Client: The target is a DDE-type integrase/transposase/recombinase from Actinomycetes.

Target sequence: MPGVITIYDFTHCRGLPSWCAIAVMDVVSRCWLATVVSPEATSTQVEVVCTRALHVLGKAHLLDDEAFLAELRGGQVPDHDEFPVLLALSDNGPQMTSSATRVFMAGARIVQHFGRPRTPNDQA

Starting minibinder sequence: SEELRKKIRSEIEEKFEEMEEEGPPTMDSMIEILEKFLEKNLPDFSEEDIEIFNDVFNEVAQKYFKKYQ

The two are predicted to dock like this:
Amino acid sequence: MPGVITIYDFTHCRGLPSWCAIAVMDVVSRCWLATVVSPEATSTQVEVVCTRALHVLGKAHLLDDEAFLAELRGGQVPDHDEFPVLLALSDNGPQMTSSATRVFMAGARIVQHFGRPRTPNDQA
Amino acid sequence: SEELRKKIRSEIEEKFEEMEEEGPPTMDSMIEILEKFLEKNLPDFSEEDIEIFNDVFNEVAQKYFKKYQ
């Protein structure tokens, strides 16, 4: 059974410089795995926070599997016993659905599942 | 700087201690701590300060969640 994480994205705009935060929680243990705060929420920030989460889970070695990455670059979704290792629950915001994020998640053996929680920022 | 790191850590730990008076950490209480801290401090932070905050917040949060595993 793969592990399950939730990825949260929230933006604050009330009379202050806007900021974005992306946080990752382990659903089973309810552990706070990683957070990144930045002036913008991009696919790069998603990669940073998920990499930190993988380190906490003891799974960062998955990012260095060159044989798996080569298969992925060949344009095939791998059909391995080790895929997925994680299921990630998130909103379907632009940074979560981007091409760069999808490539990263596949390489990290994370399958994304887009729920429909409330939109974090109604003022965008 | 080490002095900014200590200041950020002390303030974040104070917020976690206040949260613990209300019970074990929840997702909502964690988000509230993050929001309140950033509302107070972010206008004065440089990019380097934000990086320090990211490291420190993650360290403190993981320490506090470990107590409830």

Consultant: Every structure and binding outcome here is computed rather than measured.

Client: Would E39T make the binder better?

Consultant: Probably not; predicted binding looks about the same. E39, in the binder's second helix, rests against target L16, whereas threonine only grazes target H12. Binder Q69 also picks up target C31. The L16 contact seems dispensable, and the starting design remains our reference, the best so far.

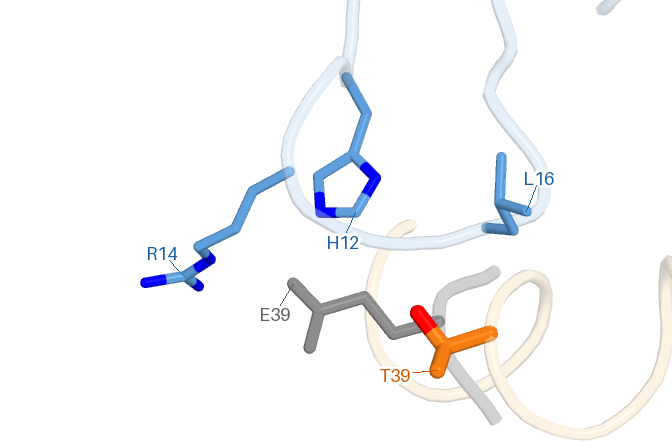
E39T with target H12, R14 and L16, showing the old side chain in gray, the new one in orange and target residues in blue. Throughout, dashed lines are the polar contacts of just the one model drawn; only those that persist from model to model count as bonds in the text.

Client: Give me a call on L42A with N58D: keep, cut, or indifferent?

Consultant: Keep; predicted binding improves, and this candidate becomes the reference. In helix 2, alanine retains leucine's contact with target W19. In helix 3, aspartate preserves asparagine's contacts with target A34 and T35, including the hydrogen bond to the T35 backbone, and adds a salt bridge to target R52. That charge pairing plausibly helps, but the substitutions come together, and contacts with target C13, R14 and P39 appear elsewhere.

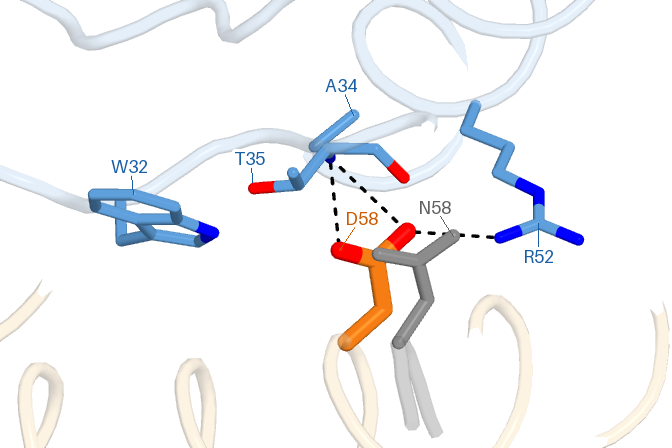
N58D with target W32, A34, T35 and R52.

Client: Is binding gained or reduced with M30F and A42S?

Consultant: Reduced, in the prediction, so neither stays. These helix 2 positions normally meet target W32 and W19, respectively. Phenylalanine might crowd its tryptophan, or polar serine might suit a ring poorly, but the candidate's placement is too uncertain to tell.

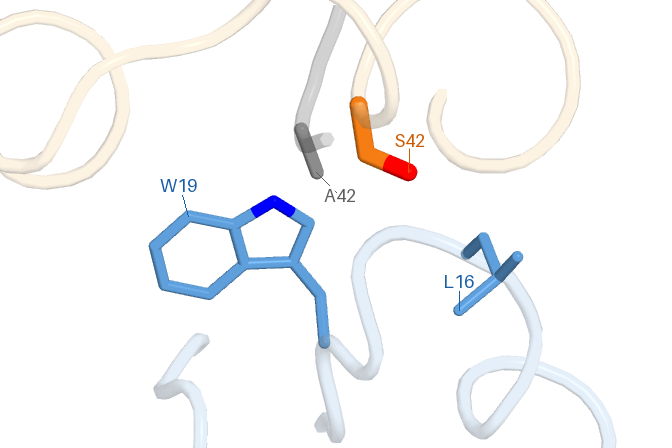
A42S with target L16 and W19.

Client: Compared with the reference, does the version with D28N and F65M bind better?

Consultant: No, modelled binding is on a par, and the reference stands. Position 28 in helix 2 has no stable target contact either way. In helix 3, F65 lies against target W32, while methionine only brushes W32 and R30. Binder E39 also loses its hydrogen bond to the target R14 backbone, with no apparent net cost.

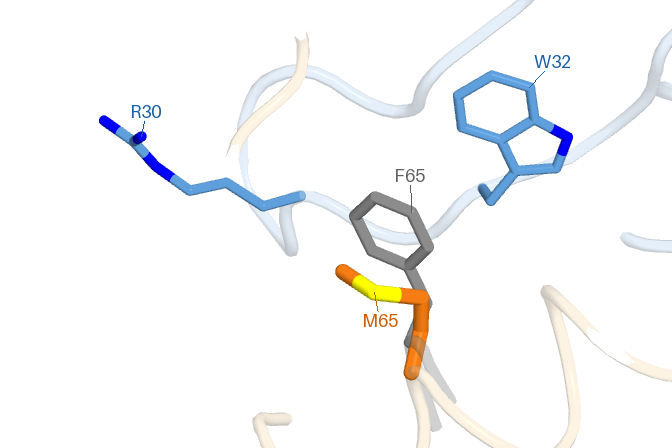
F65M with target R30 and W32.

Client: Does I31E compromise binding relative to the reference?

Consultant: No, it's a predicted improvement, and it joins the reference. This helix 2 position switches from target Y8 to F10. Binder M27, L34 and L38 gain contacts with target F10, T35 and W19, respectively, while binder E39 loses target C13 and R14. Glutamate forms no salt bridge, but its carbon stem can lie against a ring, and the helix may settle better as a whole.

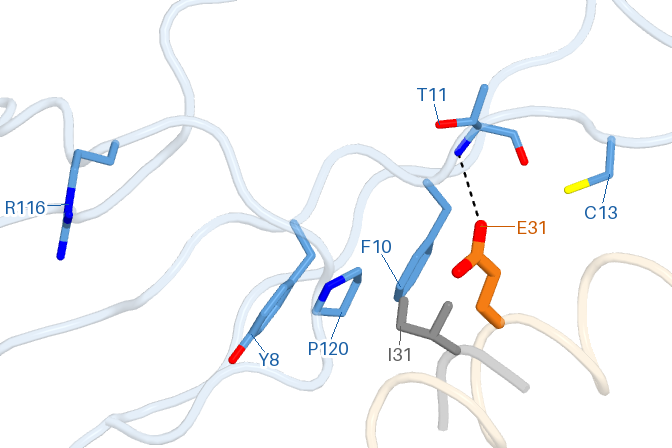
I31E with target Y8, F10, T11, C13, R116 and P120.

Client: Would E31A with F65L make the binder better?

Consultant: Probably not; it looks far worse in the prediction, so both are dropped. Alanine still touches target F10. Leucine keeps target W32 but lacks the contact with target M25 that F65 makes in this reference. Binder N54 also loses a backbone hydrogen bond with target R52, and binder Q62 loses W32. Two smaller side chains may cover this hydrophobic surface less well, though neither can be blamed alone.

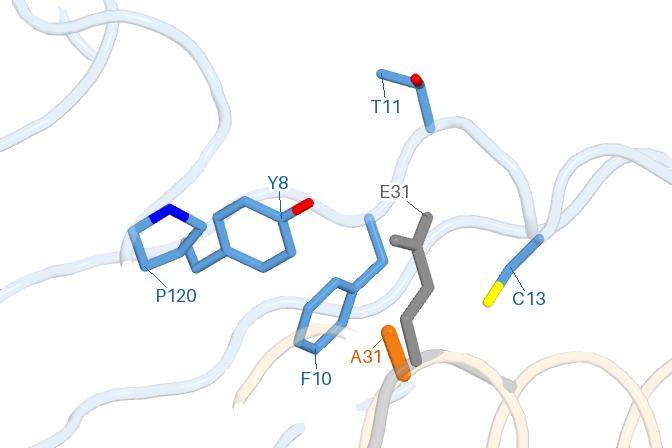
E31A with target Y8, F10, T11, C13 and P120.

Client: What's your call on K15Y with Y64L: keep, cut, or indifferent?

Consultant: Keep; computed binding improves, and both enter the reference. Neither position 15 in helix 1 nor position 64 in helix 3 touches the target consistently, before or after. Elsewhere, binder L38 gains target C13, and binder P43 gains target L16. An indirect effect on the helices is possible, but the contacts don't explain the gain.

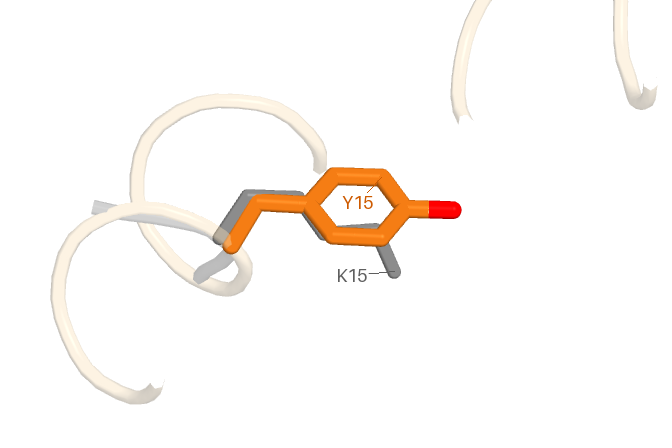
K15Y, with no target residue near enough to be drawn.

Client: Is binding gained or reduced with L38D and Q62F?

Consultant: Greatly reduced, by prediction, so the reference holds. L38 in helix 2 nestles among target C13, W19 and V37. Aspartate instead meets target P17, S18 and W19, hydrogen bonding to the backbone of the latter two. In helix 3, Q62 touches target W32 and bonds to the target L33 backbone; phenylalanine cannot make that bond and meets target C31 and V56. Binder aromatics gather on W19, while contacts with target L16 and P39 disappear. Either a charge at a hydrophobic site or the missing glutamine bond could be costly.

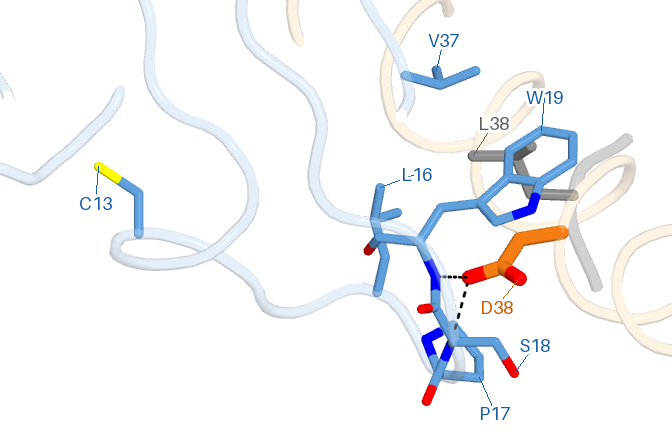
L38D with target C13, L16, P17, S18, W19 and V37.

Client: Against the reference, has binding improved in the version with E39R and I50G?

Consultant: Yes, predicted binding improves, making this the reference. Binder E39 skims the target loop from C13 to L16, and arginine skims only L16. In helix 3, I50 contacts target W19, V37 and P39, while glycine hardly reaches W19 and V37. Binder F45 gains W19 and binder N54 gains target T35, although binder L38 loses C13 and P43 loses L16. Removing bulk may let neighbors settle closer, but neither substitution is tested alone.

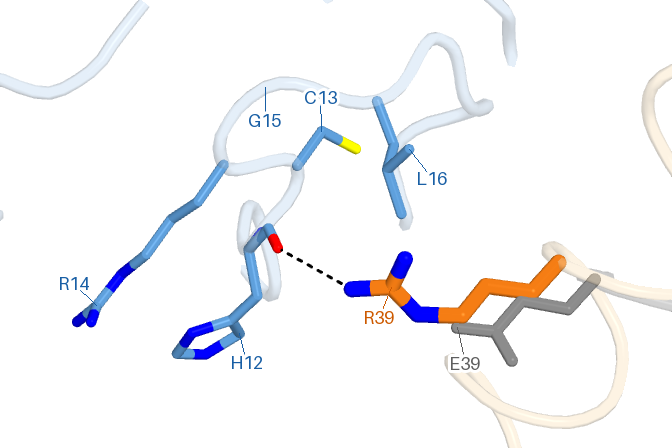
E39R with target H12, C13, R14, G15 and L16.

Client: Does F45V compromise binding?

Consultant: Yes, it's expected to weaken it, so F45 stays. This residue, in the loop between binder helices 2 and 3, touches target W19 in both versions. A small branched valine probably offers the tryptophan less surface than a phenyl ring does.

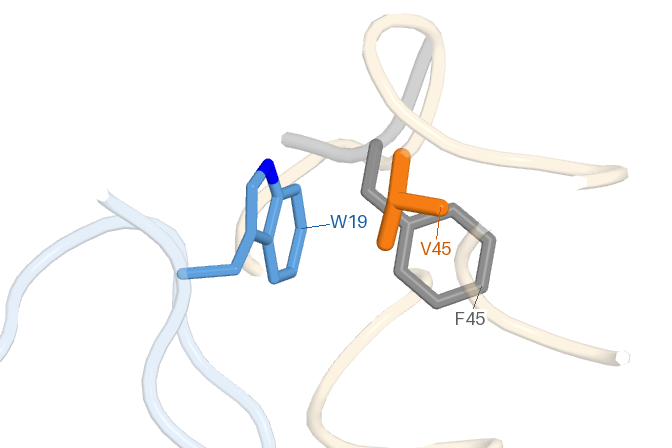
F45V with target W19.

Client: Would A42V make the binder better?

Consultant: Probably not; modelled binding looks unchanged, and A42 stays. Valine keeps alanine's contact with target W19 and also reaches target P17. There seems to be room for a slightly larger nonpolar group, but an added contact need not bring a benefit.

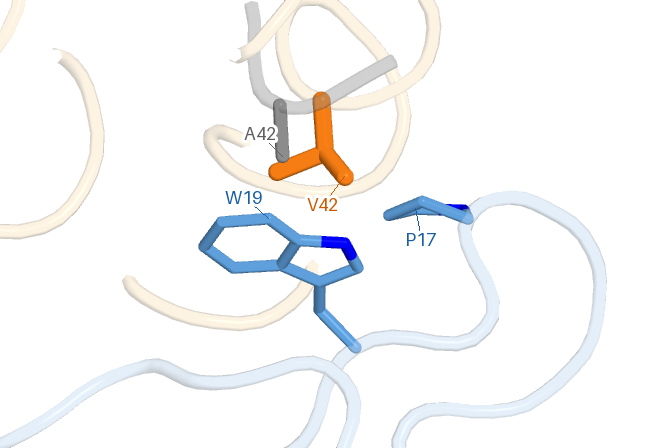
A42V with target P17 and W19.

Client: Give me a call on G50F with A61R: keep, cut, or indifferent?

Consultant: Cut; predicted binding worsens sharply. Both add bulk to helix 3. Where glycine makes only glancing contact, phenylalanine presses against target W19, V37, S38 and P39. Binder A61 sits against target W32, whereas arginine contacts W32 and L33 and hydrogen bonds to their backbones. The binder shifts, making some new contacts, but its M27, F45 and N54 lose target W32, W19 and T35, respectively. One or both large side chains may push it out of a better fit.

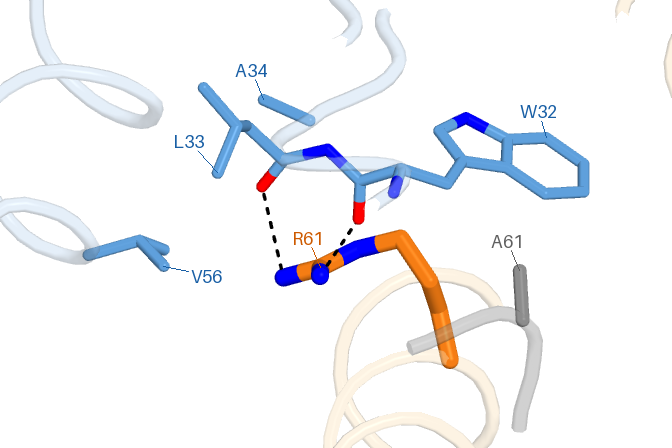
A61R with target W32, L33, A34 and V56.

Client: Is binding gained or reduced with R39K and F57Y?

Consultant: Reduced, as modelled, and neither is carried forward. Lysine loses arginine's faint touch on target L16. In helix 3, tyrosine keeps phenylalanine's contacts with target W32 and T35, but binder N54 slips off T35. The added hydroxyl may fit poorly there, although the lysine could also contribute.

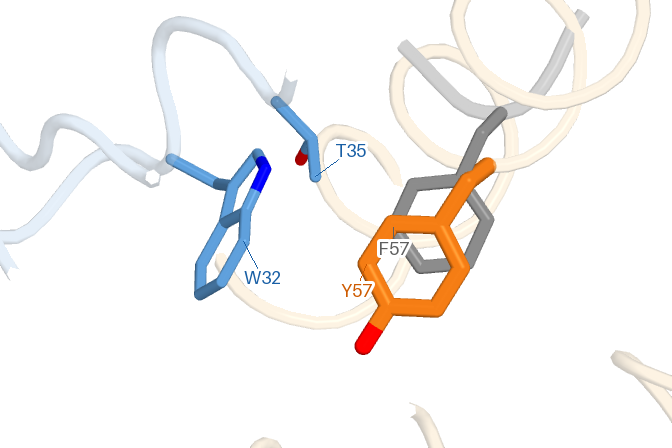
F57Y with target W32 and T35.

Client: Compared with the reference, does the candidate with F45Y and S46G bind better?

Consultant: No, computed binding declines, so the binder's loop stays as it is. Before and after, position 45 rests on target W19 and position 46 just grazes it. The contacts leave the decline unexplained; tyrosine's hydroxyl and glycine's flexibility are both possible causes.

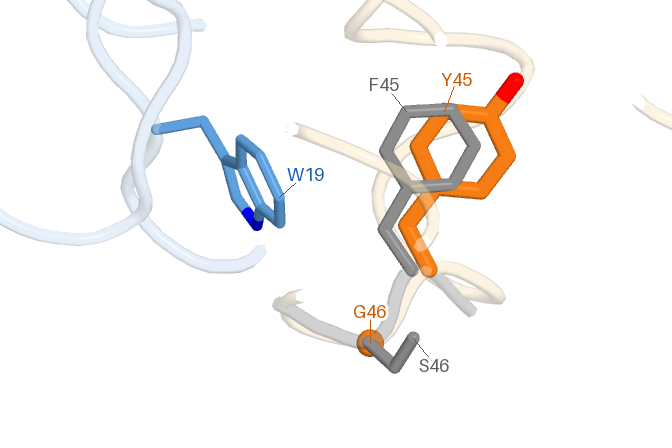
F45Y and S46G with target W19.

Client: Does F53Y compromise binding relative to the reference?

Consultant: Yes, severely in the prediction, so F53 is retained. Either ring at this helix 3 position contacts target V37, and the contacts alone show no reason for the drop. Since only a hydroxyl is added, I infer that it lands somewhere tight or nonpolar without a hydrogen bonding partner.

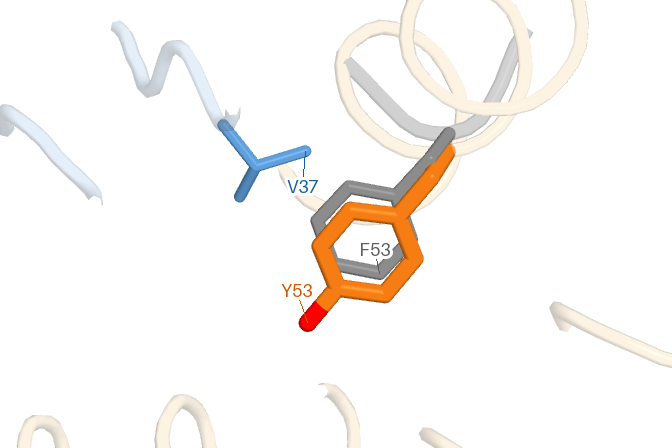
F53Y with target V37.

Client: Would D58E with K66Y make the binder better?

Consultant: Probably not; predicted binding looks much worse, and both are left out. Glutamate keeps the salt bridge to target R52, the contact with target A34 and the bond to the target T35 backbone. However, it loses aspartate's packing against T35 and its other hydrogen bond there. Binder N54 rearranges too, gaining a T35 backbone bond and contact with target V37, but losing its T35 packing and backbone bond with R52. Later in helix 3, tyrosine loses lysine's light touch on target C31. The longer acid may disturb a precise polar network, though its effect isn't isolated.

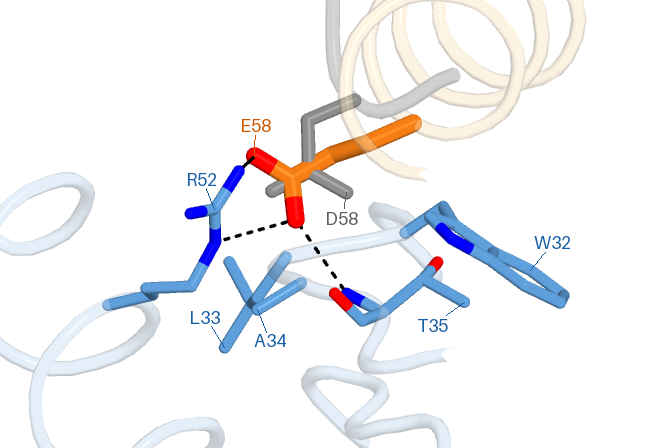
D58E with target W32, L33, A34, T35 and R52.

Client: Your call on E35A with L38F: keep, cut, or indifferent?

Consultant: Indifferent; expected binding is flat, and the reference is unchanged. In helix 2, E35 has no lasting target contact, while alanine brushes target R14 and L16. Phenylalanine meets target W19 and V37 as leucine does, though binder A42 loses W19. Position 38 appears to tolerate another large hydrophobic group.

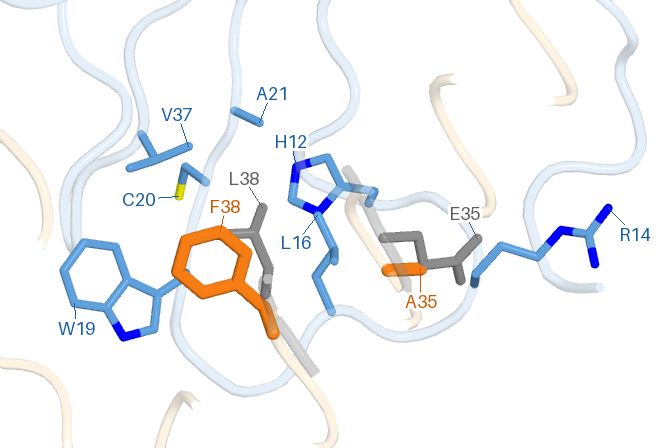
L38F and E35A with target H12, R14, L16, W19, C20, A21 and V37.

Client: Which design comes out best overall?

Consultant: The one carrying K15Y, I31E, E39R, L42A, I50G, N58D and Y64L. It is predicted to bind far better than the start, and its interface is modelled with confidence.

Final sequence: SEELRKKIRSEIEEYFEEMEEEGPPTMDSMEEILEKFLRKNAPDFSEEDGEIFNDVFDEVAQKLFKKYQ

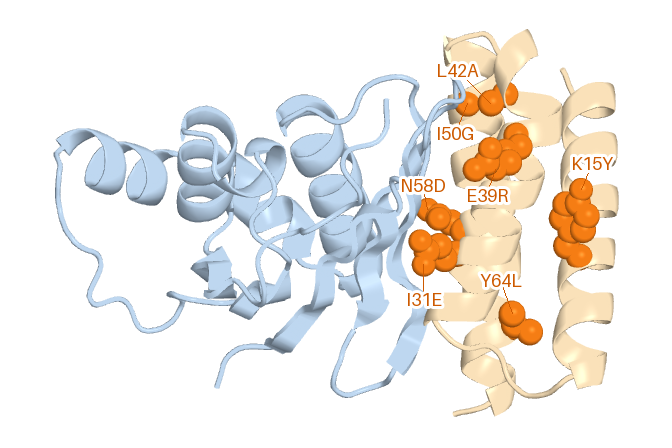
The whole final complex, with the target pale blue, the binder pale orange and side chains that differ from the start as orange spheres.

Client: What does this target want from a binder?

Consultant: The predictions favor hydrophobic cover across its strands and loop residue W19. Binder M27, M30, F57, A61 and F65 surround target W32, while binder M27, E31 and L34 meet target F10, with glutamate preferred to isoleucine at 31. Binder L38, A42, F45 and F53 cover target W19 and V37. Phenylalanine is favored at 45 and especially 53, and either leucine or phenylalanine suits 38.

They also favor well-placed polar groups on helix 3. Binder N54, D58 and Q62 hydrogen bond to the target backbone at V37, T35 and L33, respectively, and binder D55 and D58 pair with target R52.

On the binder, the clearest things to avoid are tyrosine at 53 and valine at 45. Less certainly, since the evidence comes from paired substitutions, the predictions favor keeping 50 and 61 small, 38 uncharged, and phenylalanine at 57, aspartate at 58 and glutamine at 62.